Target, a GAF domain-containing signal transduction protein from Cytophagales: MAEELIINTGASKRKKYQSLLPQIEGLISGEQDLVANLANTVAALKYGMGFFWVGFYIVKNDELVLGPFQGPIACTRIKKGKGVCGACWERGETIVVPNVDEFPGHIACSSDSKSEIVVPAFKNGEVALILDVDSDKLNDFDETDKAYLEQLIHLLEQKL

Starting design, an 82-residue minibinder: NAYDRLPFKERVSYLRSKSAKFELATAYGLSLSASAAEIRRAVEGGGGSEEEREDQELVEEYERLKEEVERMERELERRERQ

The site is mostly helical and has two parts. Binder helix 1 lays F8, V12, L15 and R16 across a patch formed by target P22, Q23, E25, G26 and L27, with loop residue E3 alongside. Binder E23, together with E54, D55 and E57 on helix 3, brings negative charge to target R14 and K15. All structures and outcomes here are model predictions, with nothing measured at the bench.

Each round alters the current lead, initially the starting design, and is compared with it.

## Round 1: L15P

L15P, in helix 1, ranks far lower. The leucine rests against target P22 and E25, whereas the proline variant has no reliable placement. Proline both removes that side chain and lacks the backbone NH a helix needs, so either loss could be responsible.

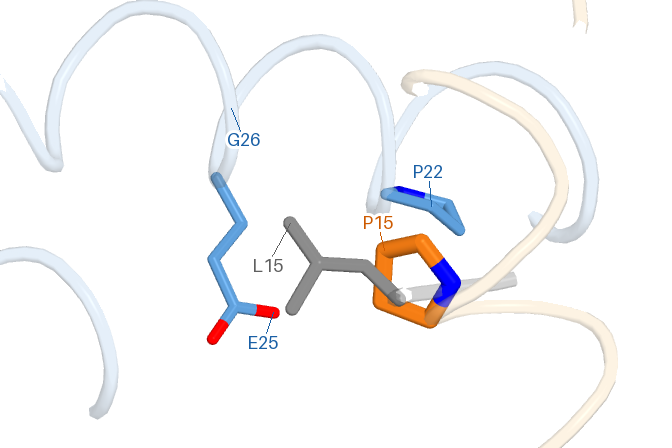
L15P overlaid on the earlier pose near target P22, E25 and G26, with the old side chain gray, the new one orange and target residues blue. These views use one predicted model apiece and draw its polar contacts as dashes; the discussion ignores those that don't recur across predictions.

## Round 2: D55Y

With D55Y in helix 3, the design is much less likely to bind, by the model. The aspartate forms a salt bridge with target R14, and with tyrosine the binding mode becomes uncertain. A bulky neutral ring probably fits poorly among the acids around that arginine.

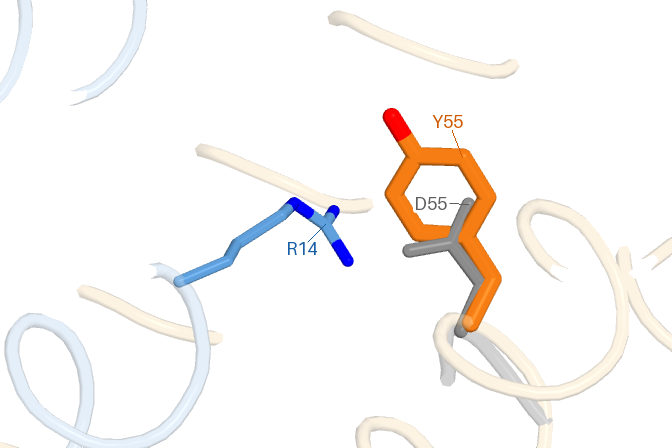
D55Y superimposed on the earlier pose, beside target R14.

## Round 3: E23L and E51D

E23L in helix 1 and E51D in helix 3 together underperform badly in silico. Binder E23 pairs with target R14 and hydrogen-bonds to Q18 and Y148, while binder E51 only grazes R14. No dependable complex emerges. Leucine can make none of those polar bonds, making it the likelier culprit, though the swaps are not separated.

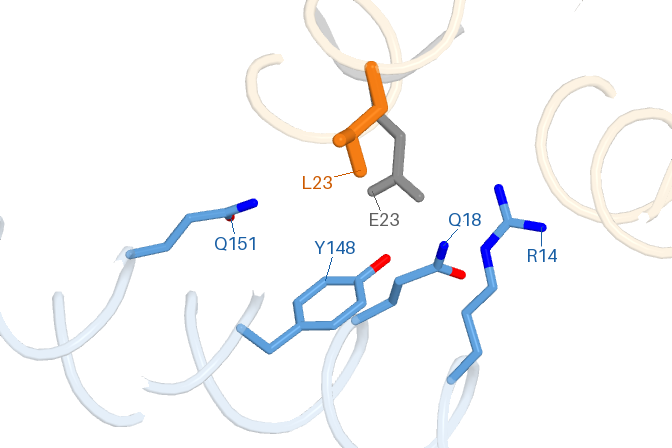
E23L with target R14, Q18, Y148 and Q151.

## Round 4: S13D and S19G

The helix 1 pair S13D and S19G is inferior by the score. Position 13 has no lasting target contact either way, and glycine loses the faint touch of binder S19 on target P22. These contacts explain little; both new residues may make the helix less stable.

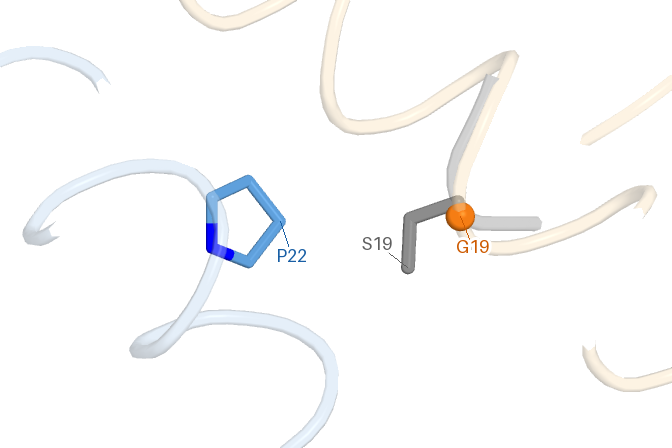
Binder S19G next to target P22.

## Round 5: R11S

R11S, in helix 1, is computed to be strongly unfavorable. The arginine donates a hydrogen bond to the backbone of target G26. Serine is presumably too short to span that gap, and the model cannot settle on a pose.

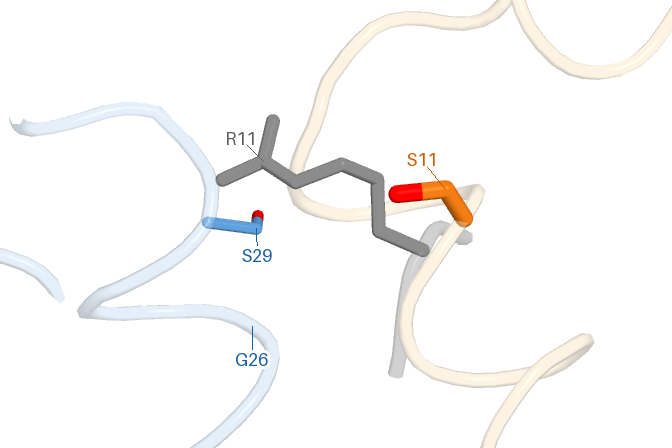
R11S laid over the earlier pose, with target G26 and S29.

## Round 6: L15V

L15V ranks far below the current lead. The leucine's fit against target P22 and E25 gives way to an uncertain placement. Valine is still hydrophobic, but shorter and less suited to a helix, so this round and round 1 suggest that reach and helix preference matter here.

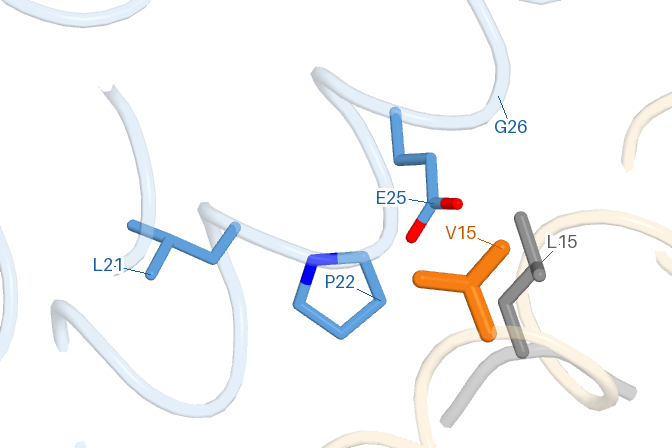
L15V among target L21, P22, E25 and G26.

## Round 7: E54D

The helix 3 swap E54D is markedly inferior by the score. The glutamate hydrogen-bonds to target S12, forms a salt bridge with R14 and leans on K15. Aspartate keeps the charge yet yields no trustworthy pose, which suggests that the carboxylate needs the extra methylene to reach its partners.

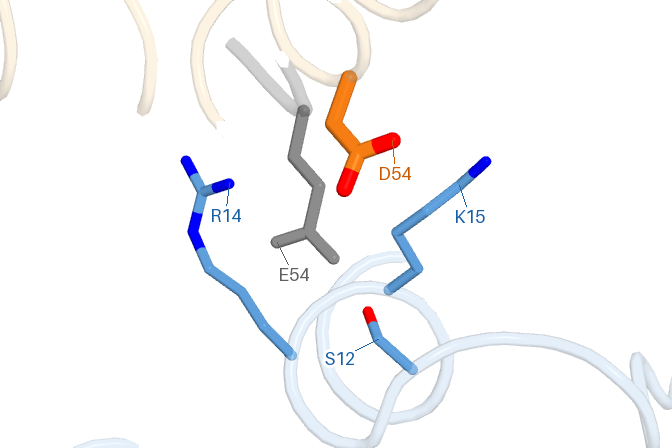
E54D with target S12, R14 and K15.

## Round 8: V12H

V12H, in helix 1, makes binding much less likely, by the model. Valine sits against target Q23, while the histidine variant cannot be placed with confidence. A larger, more polar ring may not fit where the helices meet.

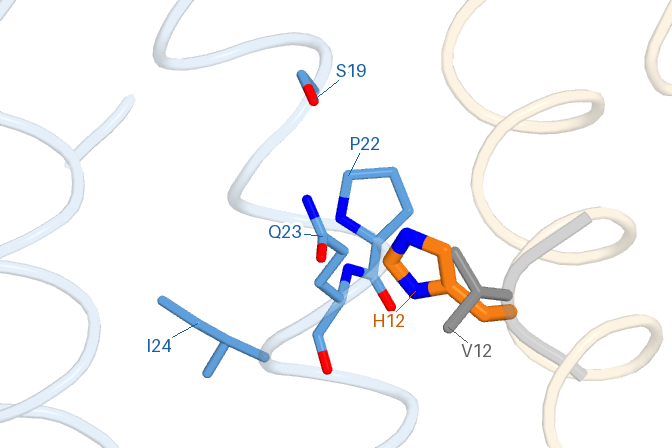
V12H overlaid on the earlier pose, near target S19, P22, Q23 and I24.

## Round 9: F8P and R16Q

Combining F8P and R16Q in helix 1 is computed to be highly unfavorable. Binder F8 covers target E3, G26 and L27, and binder R16 lies against P22; the variant has no well-defined pose. Trading a broad aromatic face for proline is a plausible cause, but neither swap is tested alone.

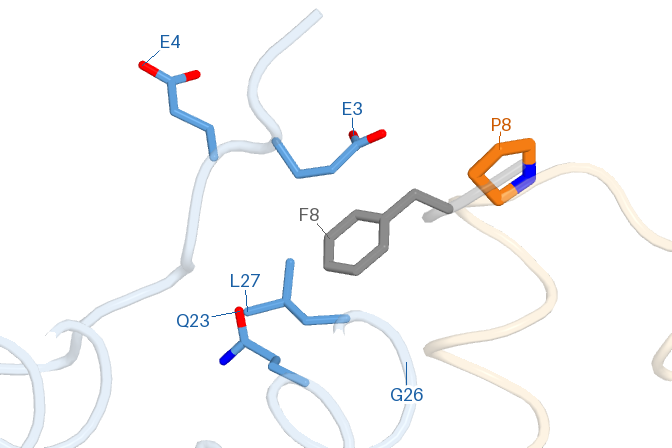
F8P set onto the earlier pose, with target E3, E4, Q23, G26 and L27.

## Round 10: Y3E and E54S

Y3E with E54S ranks much lower. Binder Y3, in a loop, makes no persistent target contact, whereas E54 engages target S12, R14 and K15. The variant's placement is unresolved. Serine lacks both length and charge, so round 7 points toward E54S, without clearing Y3E.

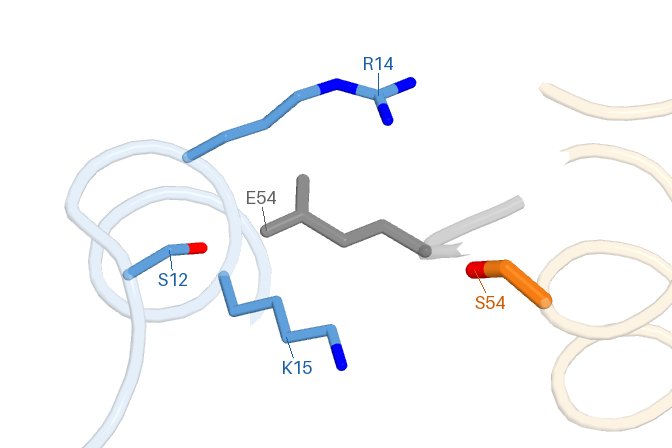
E54S beside target S12, R14 and K15.

## Round 11: E23Q

E23Q underperforms by a wide margin in silico. Glutamine could in principle still hydrogen-bond to target Q18 and Y148, but it cannot keep the salt bridge with R14, and no convincing pose appears. With size nearly unchanged, the charge seems to be what matters.

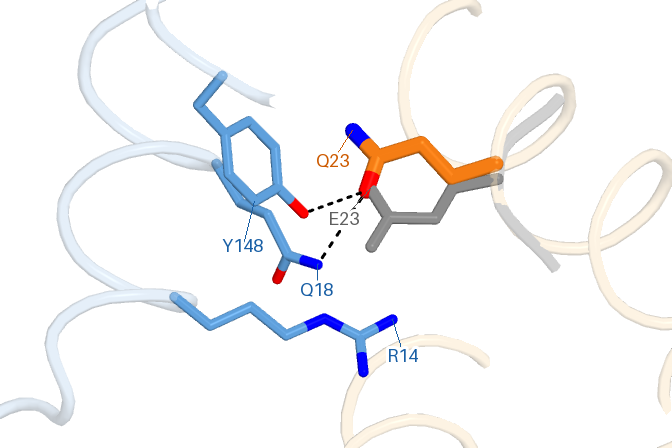
Binder E23Q with target R14, Q18 and Y148.

## Round 12: R16A

R16A ranks higher and becomes the current lead. Alanine keeps the arginine's contact with target P22. Binder V12 now also touches P22, binder E23 settles against Y148, and binder E54 shifts its packing from K15 to R14. A small, helix-friendly residue may let the surfaces seat more closely.

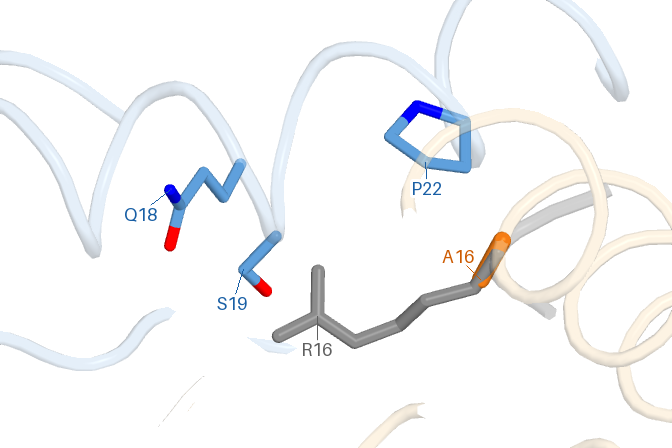
R16A near target Q18, S19 and P22.

## Round 13: D55L

D55L, made on the R16A lead, is far inferior by the score. The salt bridge to target R14 disappears, and leucine finds no stable partner. Also lost are binder E23's packing against Y148, a backbone hydrogen bond between binder E51 and R14, and binder E54's bond to S12. A nonpolar residue here seems to unsettle the whole polar network.

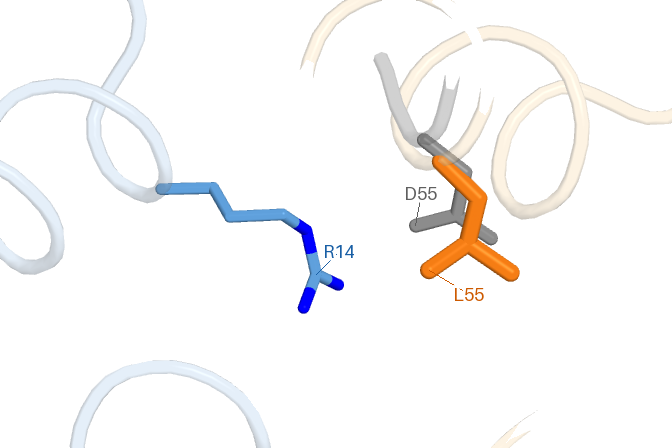
D55L beside target R14.

## Round 14: S19W

S19W is computed to be favorable and joins R16A in the current lead. Where serine only brushes target P22, tryptophan spreads over L21, P22, Q151 and L155 and hydrogen-bonds to E25. Binder E57 also gains packing against target K15. The indole likely suits this partly hydrophobic surface by offering both a wide ring and an NH donor.

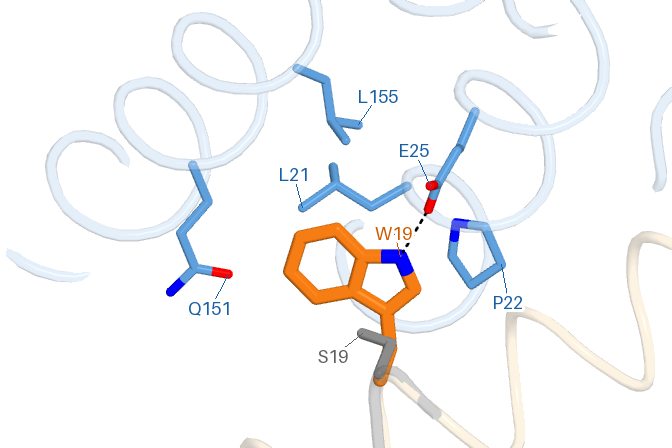
Binder S19W with target L21, P22, E25, Q151 and L155.

## Round 15: L58Y

L58Y, in helix 3, ranks about level with the current lead and is not kept. Both side chains rest on target Q18, while binder E54 loses its packing against R14. The position appears to have room for a ring without profiting from it.

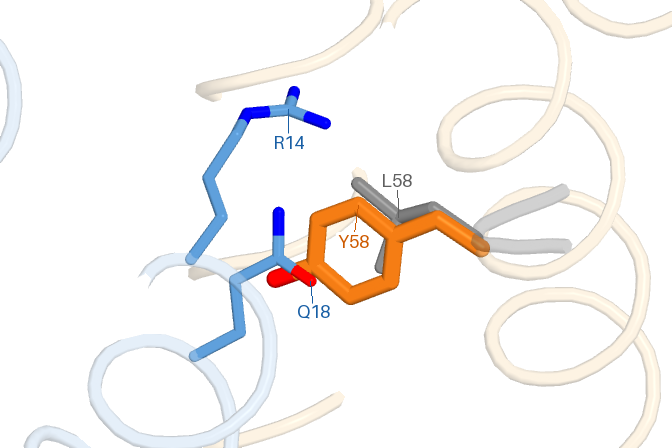
L58Y near target R14 and Q18.

## Round 16: F22R and D55N

F22R in helix 1 plus D55N outperforms the current lead in silico, and both swaps are carried forward. Position 22 has no sustained target contact before or after. Asparagine replaces the salt bridge to target R14 with a hydrogen bond. Set against tyrosine and leucine, this suggests that position 55 needs a compact polar partner for R14 more than a charge, though the gain cannot be assigned to either swap.

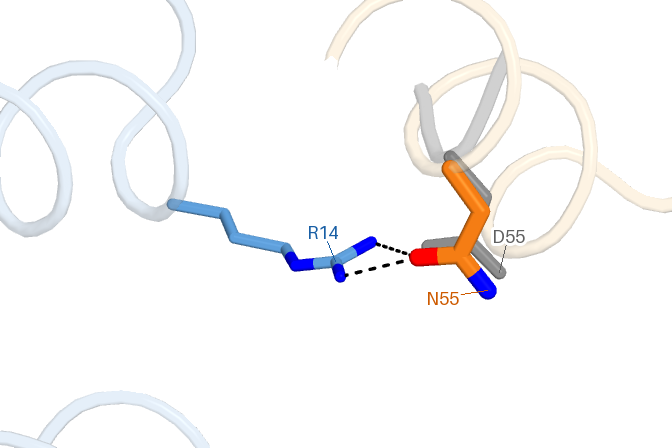
D55N next to target R14.

## Round 17: E54R

E54R leaves the design far less likely to bind, by the model. Arginine still touches target R14, but puts like charges together where there was a salt bridge. The hydrogen bond to target S12 is gone, as is binder N55's bond to R14. Repulsion is the probable cause.

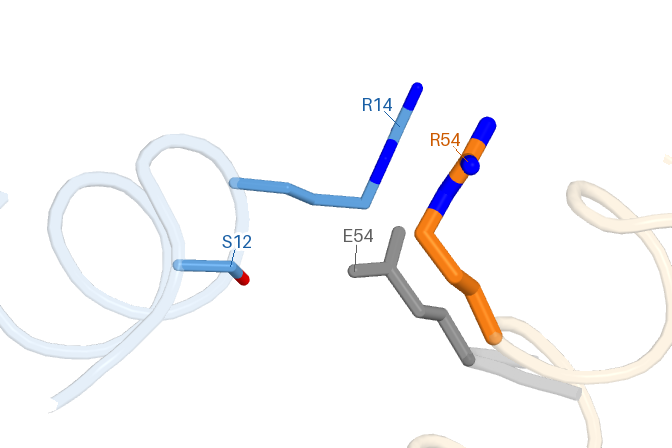
E54R with target S12 and R14.

## The resulting design

The best design carries R16A, S19W, F22R and D55N. It ranks far higher than the start, and its interface is predicted with confidence.

Final sequence: NAYDRLPFKERVSYLASKWAKRELATAYGLSLSASAAEIRRAVEGGGGSEEERENQELVEEYERLKEEVERMERELERRERQ

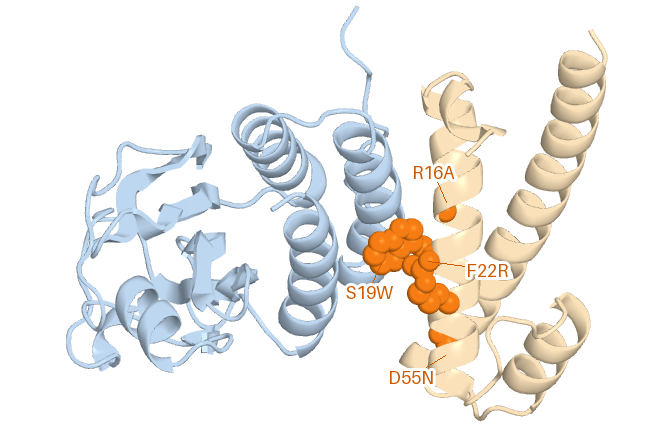
The whole final complex, with the target pale blue, the binder pale orange and side chains that differ from the start as orange spheres.

## What this target wants

Along binder helix 1, the predictions favor a largely nonpolar face over the target stretch from L21 to L27. That means aromatic F8, compact V12, leucine at 15, a small residue at 16, and tryptophan at 19, which extends to target Q151 and L155 and bonds to E25. Binder R11 is preferred to serine, although its bond to target G26 is not among the final contacts.

Around target R14, they favor precisely placed polar groups: glutamates at binder 23 and 54, and aspartate or asparagine at 55, the latter seen only with F22R. Binder E51 adds a backbone hydrogen bond with R14 and E57 pairs with target K15, while position 58 accepts leucine or tyrosine against target Q18.

The predictions disfavor proline or valine at binder 15, histidine at 12, loss of charge at 23, a shorter or positive side chain at 54, and leucine or tyrosine at 55. Even conservative swaps at established contacts can be costly in the model, while a barely engaged position such as 19 can offer room to build new ones.